# Fitting a minibinder to a DsrE/DsrF/DrsH-like protein

How can a small helical protein cover a surface that mixes greasy side chains with charged ones? Burying hydrocarbon is usually favorable, but a carboxylate stripped of water needs a new polar partner. The target, a DsrE/DsrF/DrsH-like family protein from Alicyclobacillaceae, presents both at one site.

Target sequence: MESEVLTLKLKKVVYFVARSENVPHVLQEALFRSPTQNVTIFFDLDGARALDEHYARLISQEKKINLFQLLQQARDAGIEMFVCQMNVMESCQIHCLDGIASAGVVTFLEYSYEADAIFSY

Starting binder, 86 residues: GLSVSDFNLNLEGLSISEQLDTVYKALVEIEKYTKNEKDREIAEQYIENVKAMKKAHEDGIEKISEEFYKLQIEKIRSWIIRVLSQ

The predicted pose of the binder on its target:
Amino acid sequence: MESEVLTLKLKKVVYFVARSENVPHVLQEALFRSPTQNVTIFFDLDGARALDEHYARLISQEKKINLFQLLQQARDAGIEMFVCQMNVMESCQIHCLDGIASAGVVTFLEYSYEADAIFSY
Amino acid sequence: GLSVSDFNLNLEGLSISEQLDTVYKALVEIEKYTKNEKDREIAEQYIENVKAMKKAHEDGIEKISEEFYKLQIEKIRSWIIRVLSQ
Repeated sequence: MESEVLTLKLKKVVYFVARSENVPHVLQEALFRSPTQNVTIFFDLDGARALDEHYARLISQEKKINLFQLLQQARDAGIEMFVCQMNVMESCQIHCLDGIASAGVVTFLEYSYEADAIFSY
Repeated sequence: GLSVSDFNLNLEGLSISEQLDTVYKALVEIEKYTKNEKDREIAEQYIENVKAMKKAHEDGIEKISEEFYKLQIEKIRSWIIRVLSQ
């Protein structure tokens, strides 16, 4: 043990986001949890479209929020974010902002085995 | 060639496990016979996804909702239909 203080294990929370309309809410909730919980977000299906620059702009206008700022805040807070690899492989392109890795269902399932809670949107 | 009619892709009434088996069979045939390299890569990844989902479902992980499986299966089914309908 490198320290005399025991390392506390943070509650692991995983978000699966399938609908782009829910992305702002998920980011806000994840940011709220991030000081005390280990939060991971997987964007899949329609949820991955929120990471496309043009569609993110439309969501931001519709919801009267700044989605780019929310994504930046989540990245700065250390929230792990993954976009589904299959959306990238199937479609022509999904633009990913810096700090969002490509991963797939296998990775989501691996995180799910270890998660204390999983939320679907 | 393969066509949509070579497979029964009507998933109505099937369990999650049976639906996974159904899309798996079609994916294996596409992976094996497609001449489109991009389609082969996609099929290969979907095969790995189905295998992982079958194991997670068999392990009975309650945190993973049935809606998750249904969404993934429909995503795969829709792709299969598009590929075979060209």

All structures and outcomes here are computed predictions, and none has been checked by experiment.

The binder meets the target with helix 2, helix 3 and the loop between them. Each step makes two swaps in the best design so far.

## Step 1

With Lys55Ala and Leu71Lys, would the binder hold the target more firmly?

No, it is predicted to hold less firmly, and neither swap is kept. Binder position 55, in helix 2, only grazes target Tyr113 either way. In helix 3, lysine lies against target Leu45 as leucine does, so the cost may come from bringing a charge to a greasy spot.

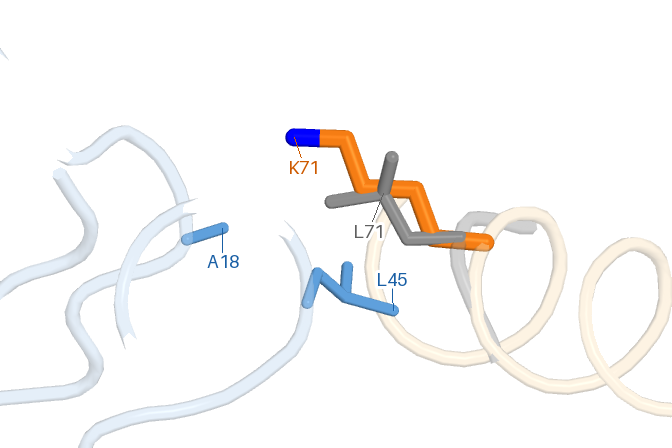
Leu71Lys near target Ala18 and Leu45, with the old side chain gray, the new one orange and target residues blue. Throughout, dashed lines are the polar contacts of just the one model drawn; the text goes by what most predictions agree on, which may be fewer bonds.

## Step 2

Is the variant with Tyr46Lys and Ile61Ser going to bind worse?

Yes, far worse by prediction, so it is dropped. In helix 2, Lys46 still meets target Met86 and turns a hydrogen bond to target Glu90 into a salt bridge. In the loop, serine loses isoleucine's contact with target Tyr113. The new charge pair probably cannot repay the lost nonpolar surface.

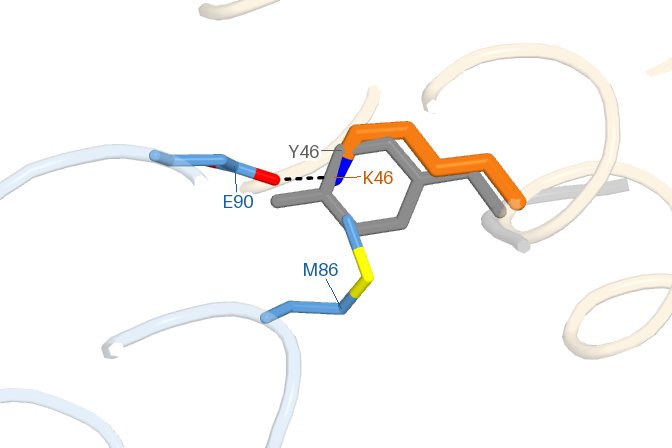
Tyr46Lys beside target Met86 and Glu90.

## Step 3

Are Asp59Tyr and Phe68Met worth making?

Probably not; binding is predicted to fall sharply. Tyr59, in helix 2, gives up aspartate's hydrogen bond and packing with target Tyr113. Met68, in helix 3, keeps target Phe16 and Phe108 but not Leu109, and binder Lys63 loses its bond to the backbone of target Ser112. Either swap could be responsible.

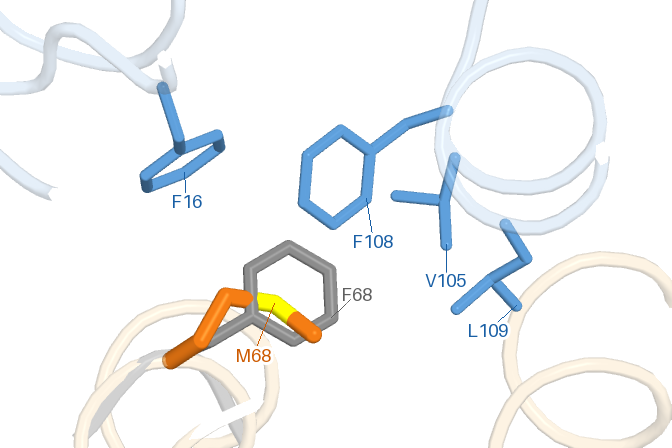
Phe68Met among target Phe16, Val105, Phe108 and Leu109.

## Step 4

Would Tyr24Phe and Lys55Glu give a firmer hold?

No, the predicted hold is about the same, and the starting design stays. Binder position 24, in helix 1, makes no lasting target contact with either ring. Position 55 only brushes target Tyr113, which may be why its charge can be reversed.

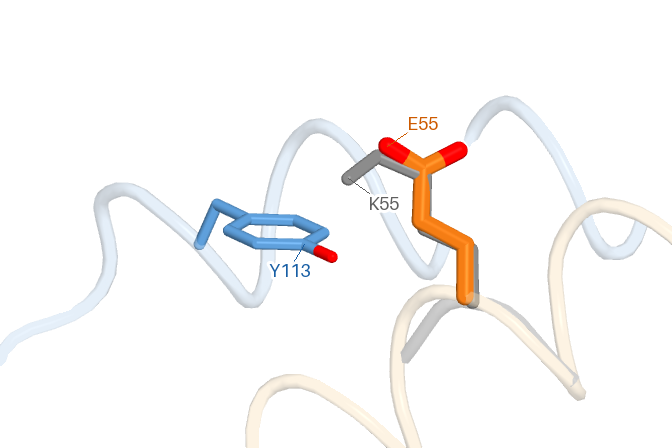
Lys55Glu near target Tyr113.

## Step 5

Will Asp59Asn with Leu71Phe weaken binding?

Yes, weaker binding is expected. Phe71 adds target Phe16 to its contact with Leu45, but Asn59 loses the hydrogen bond to target Tyr113 and hardly reaches it. Binder Lys75 also loses its bond to target Asn87. The extra packing apparently fails to offset the other changes.

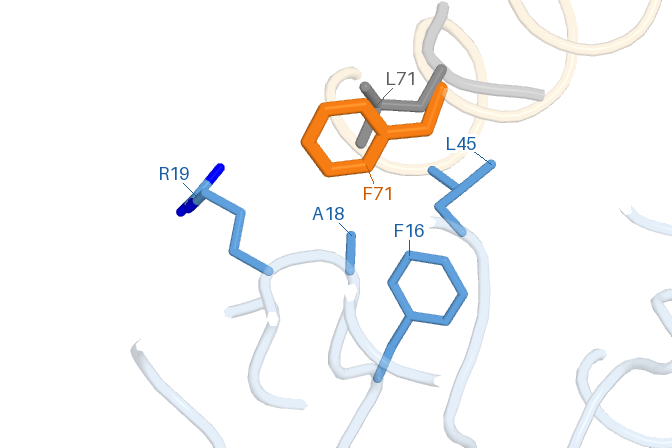
Leu71Phe with target Phe16, Ala18, Arg19 and Leu45.

## Step 6

Is it worth combining Ala56Ile and Leu71Glu?

Probably not; a large loss of binding is predicted. Ile56, in helix 2, meets target Leu109 and Tyr113 just as alanine does, and Glu71 still meets target Leu45, while binder Gln72 slips off target Val105. Isoleucine may crowd a tight space, or glutamate may pay for shedding water beside a leucine.

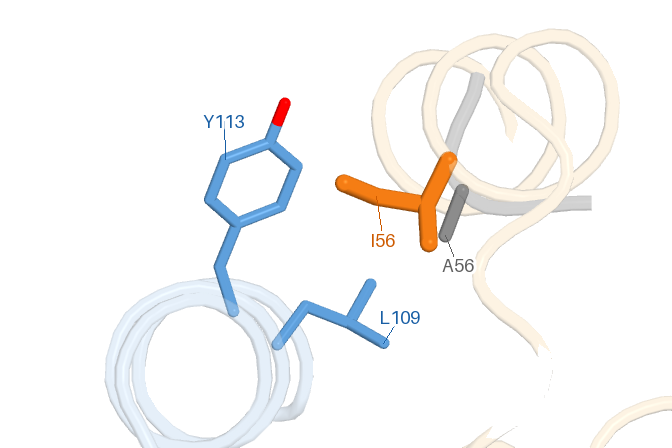
Ala56Ile against target Leu109 and Tyr113.

## Step 7

If the binder carried Phe68Leu and Trp79Val, would it grip more firmly?

No, the modelled grip is weaker. Leu68 retains target Phe16 and Phe108 but loses Leu109. Further along helix 3, Val79 scarcely reaches target Glu90, where tryptophan rests, and binder Lys75 lets go of target Asn87. Leucine may suit the target's phenylalanines less well than another ring does.

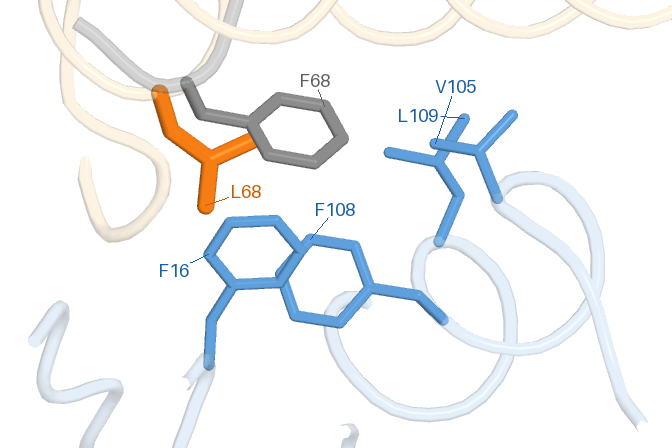
Phe68Leu among target Phe16, Val105, Phe108 and Leu109.

## Step 8

Is a variant with Glu41Trp and Phe68Ser going to bind worse?

Yes, it is predicted to bind far worse. No reliable bound arrangement emerges, so the new contacts cannot be read. Beforehand, Glu41 in helix 2 only skims target Met89, whereas Phe68 sits in a hydrophobic cluster, making the small, polar serine the likelier cause.

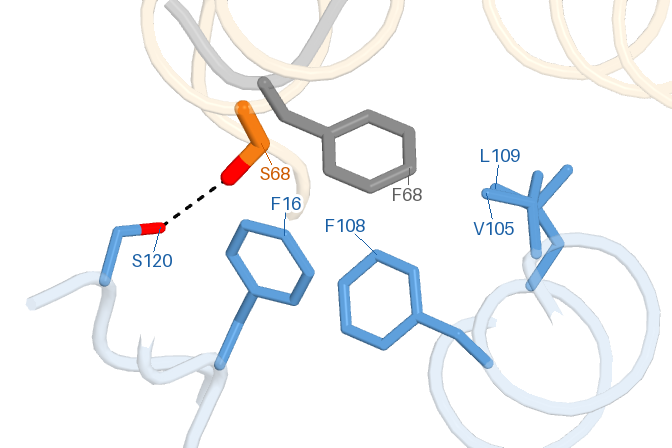
Phe68Ser with target Phe16, Val105, Phe108, Leu109 and Ser120.

## Step 9

Would Asp59Glu and Gln72Arg pay off?

Probably not; predicted binding drops steeply. Glu59 keeps the hydrogen bond to target Tyr113 but loses the packing. In helix 3, Arg72 stays on target Val105 and replaces glutamine's hydrogen bond to target Asp44 with a salt bridge. Binder Lys75 meanwhile switches from Asp44 to target Glu90, suggesting that the new bridge merely displaces an existing one.

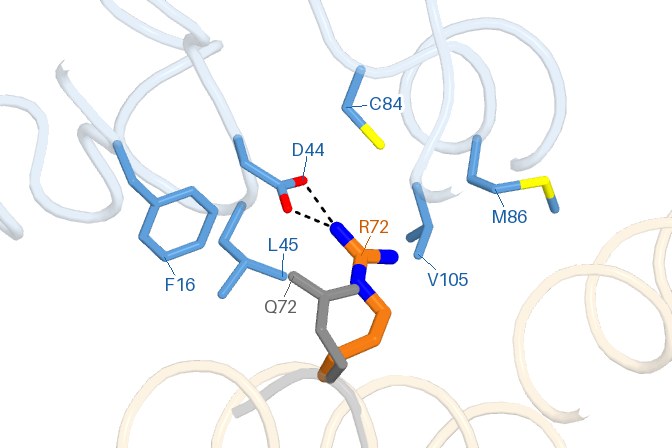
Gln72Arg with target Phe16, Asp44, Leu45, Cys84, Met86 and Val105.

## Step 10

Would Lys55Phe and Lys63Tyr tighten the binder's hold?

No, they are predicted to loosen it. Phe55 finds no stable partner. In the loop, Lys63 donates hydrogen bonds to the backbone of target Ser112 and Ala115 and lies against Ala115 and Ile118; tyrosine keeps only Ile118. Binder Ile61 gains target Ser112, but binder Asp59 loses its bond to target Tyr113. The lost polar contacts may together explain the decline.

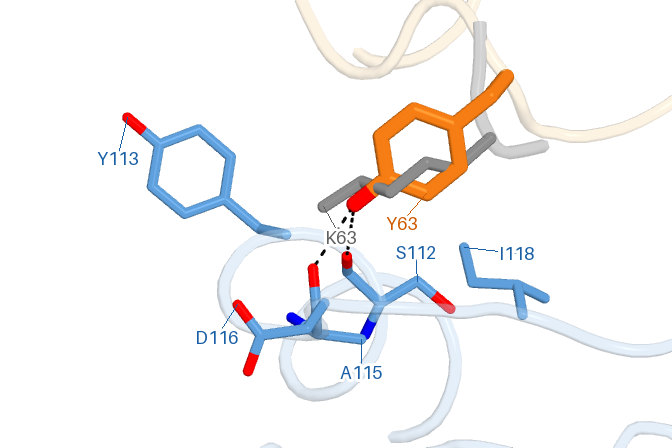
Lys63Tyr beside target Ser112, Tyr113, Ala115, Asp116 and Ile118.

## Step 11

Will the binder do worse with Gln45Leu and Lys55Ala?

No, it is expected to bind about equally, so the starting design remains. In helix 2, leucine covers target Met86 and Met89 as glutamine does, and Ala55 stays marginal. Binder Lys75 loses its bond to target Asn87 with no evident net cost.

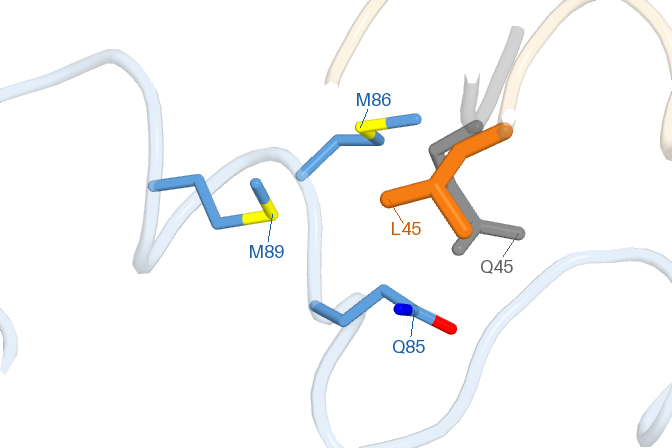
Gln45Leu beside target Gln85, Met86 and Met89.

## Step 12

Are Phe68Tyr and Trp79Ser worth making?

Probably, yes. A gain in binding is predicted, and both swaps carry forward. Tyr68 keeps an aromatic ring against target Phe16 and Phe108, though it loses Leu109. Ser79 hydrogen-bonds to target Glu90, where tryptophan only rests against it. A hydroxyl plausibly suits that carboxylate better, but neither swap can be credited alone.

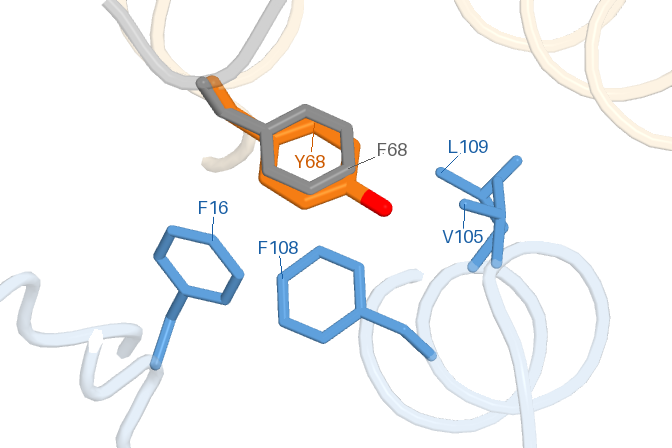
Phe68Tyr among target Phe16, Val105, Phe108 and Leu109.

## Step 13

With Ala56Lys and Tyr68Asp, would this new design hold more firmly?

No, far less firmly by prediction, and the variant cannot be placed on the target with confidence. Binder Ala56 faces target Leu109 and Tyr113, and Tyr68 faces target Phe16 and Phe108. Both swaps put charge against largely nonpolar surface, a likely reason for the loss.

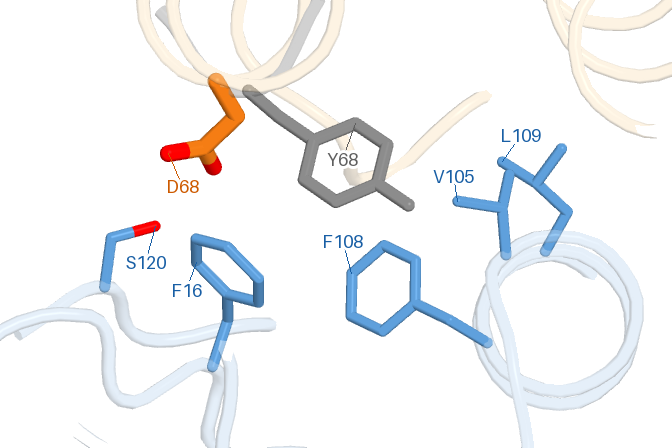
Tyr68Asp laid onto the earlier design's pose, with target Phe16, Val105, Phe108, Leu109 and Ser120.

## Step 14

Is the variant with Glu41Met and Lys75Asn going to bind worse?

No, predicted binding is about equal, and the swaps are left behind. Met41 has no lasting target contact. In helix 3, Asn75 keeps target Leu45 but loses the salt bridge to Asp44 and the hydrogen bond to Asn87. Binder Lys38, Lys63 and Arg82 also lose polar links. The contacts do not explain why this costs so little.

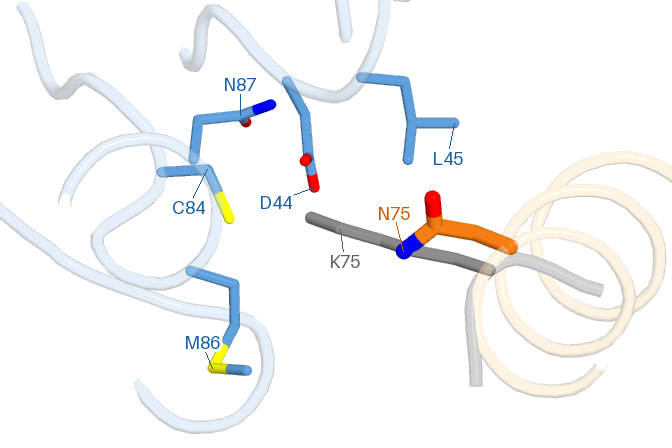
Lys75Asn with target Asp44, Leu45, Cys84, Met86 and Asn87.

## Step 15

Is there anything to gain from Gln45Tyr and Tyr68Leu?

Probably not; binding is predicted to fall. Tyr45 keeps target Met86 but loses the hydrogen bond and packing that glutamine now makes with target Gln85. Binder Ile42 and Tyr46 lose contacts with target Glu90. Leu68 still touches target Phe16 and Phe108, but may again be a poor substitute for a ring.

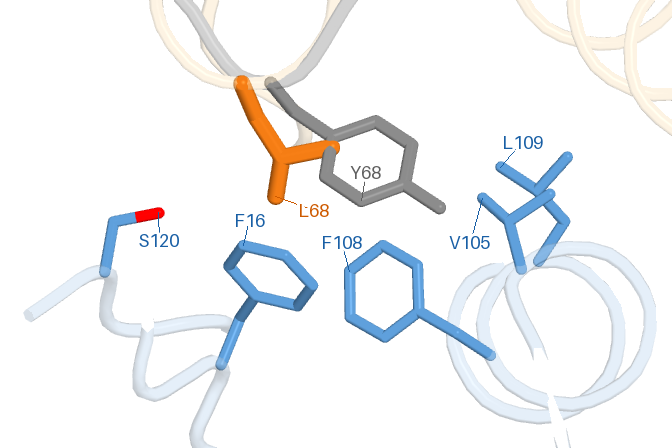
Tyr68Leu among target Phe16, Val105, Phe108, Leu109 and Ser120.

## Step 16

Would Ile64Val and Lys75Arg give a firmer hold?

Yes, a firmer hold is predicted, and both are kept. In the loop, Val64 rests on target Phe108 and Leu109, whereas isoleucine meets Ser112. Arg75 preserves lysine's contacts with target Asp44, Leu45 and Asn87. Binder Gln45 gains target Met89, while binder Lys63 gains target Asp116 and loses backbone hydrogen bonds. Greasier partners for valine, or arginine's broader hydrogen-bonding group, could explain the gain.

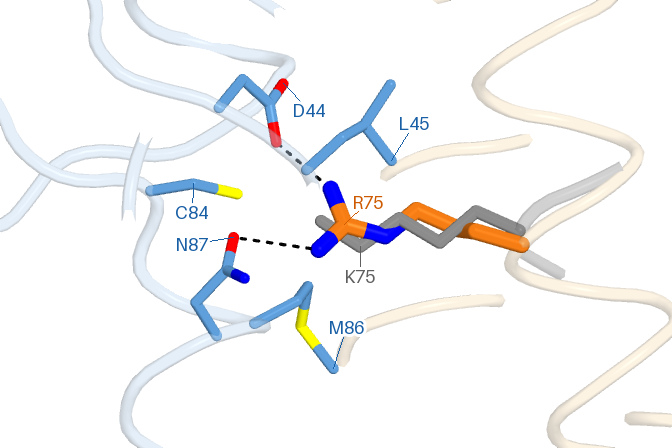
Lys75Arg with target Asp44, Leu45, Cys84, Met86 and Asn87.

## Step 17

Will Tyr46Lys with Met53Leu weaken binding?

Yes, computed binding is weaker, so both are dropped. In helix 2, Leu53 adds target Leu109 to Val105, but Lys46 loses target Glu90 and keeps only Met86. Binder Gln45, Val64 and Ser79 lose links to target Gln85, Phe108 and Glu90, respectively. As in step 2, suspicion falls on removing Tyr46, although that swap is never tested alone.

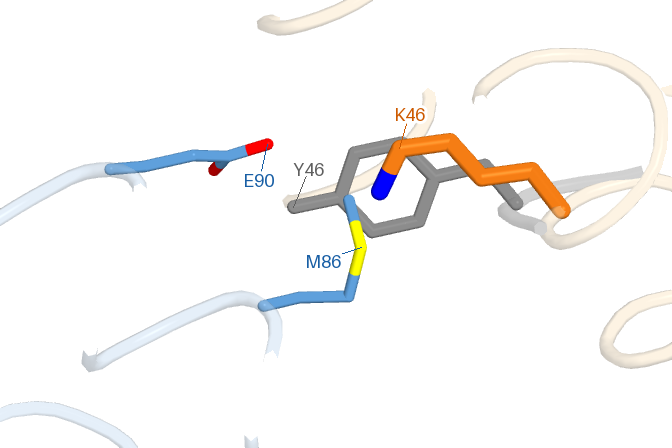
Tyr46Lys near target Met86 and Glu90.

## What this target wants

The best design overall carries Ile64Val, Phe68Tyr, Lys75Arg and Trp79Ser, and is predicted to bind far better than the start.

Final sequence: GLSVSDFNLNLEGLSISEQLDTVYKALVEIEKYTKNEKDREIAEQYIENVKAMKKAHEDGIEKVSEEYYKLQIERIRSSIIRVLSQ

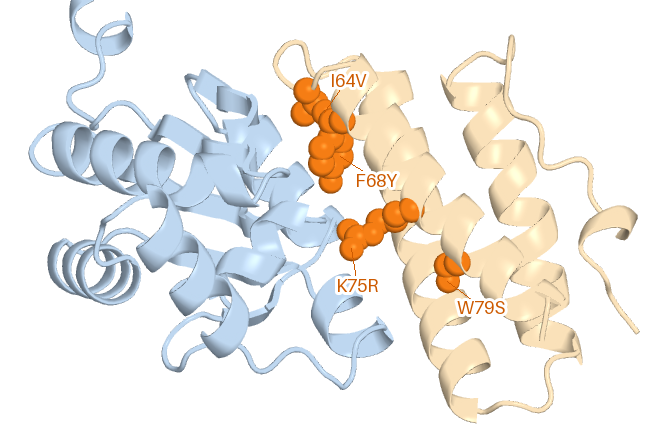
The final complex, with the target pale blue, the binder pale orange and side chains that differ from the start as orange spheres.

The predictions favor an aromatic ring at binder position 68, against target Phe16 and Phe108, surrounded by the binder's nonpolar Ala56, Ile61, Val64 and Leu71. Around this core they favor matched polar partners: binder Gln72 and Arg75 for target Asp44, binder Tyr46, Ser79 and Arg82 for target Glu90, and binder Asp59 for target Tyr113. Binder positions 24 and 55 appear tolerant, and a charge at 75 may be dispensable.

They disfavor charge at binder positions 56, 68 and 71, loss of the ring at 46 or 68, and the tested replacements of Asp59, Lys63 and Gln72. Because every swap comes paired with another, each preference remains an inference.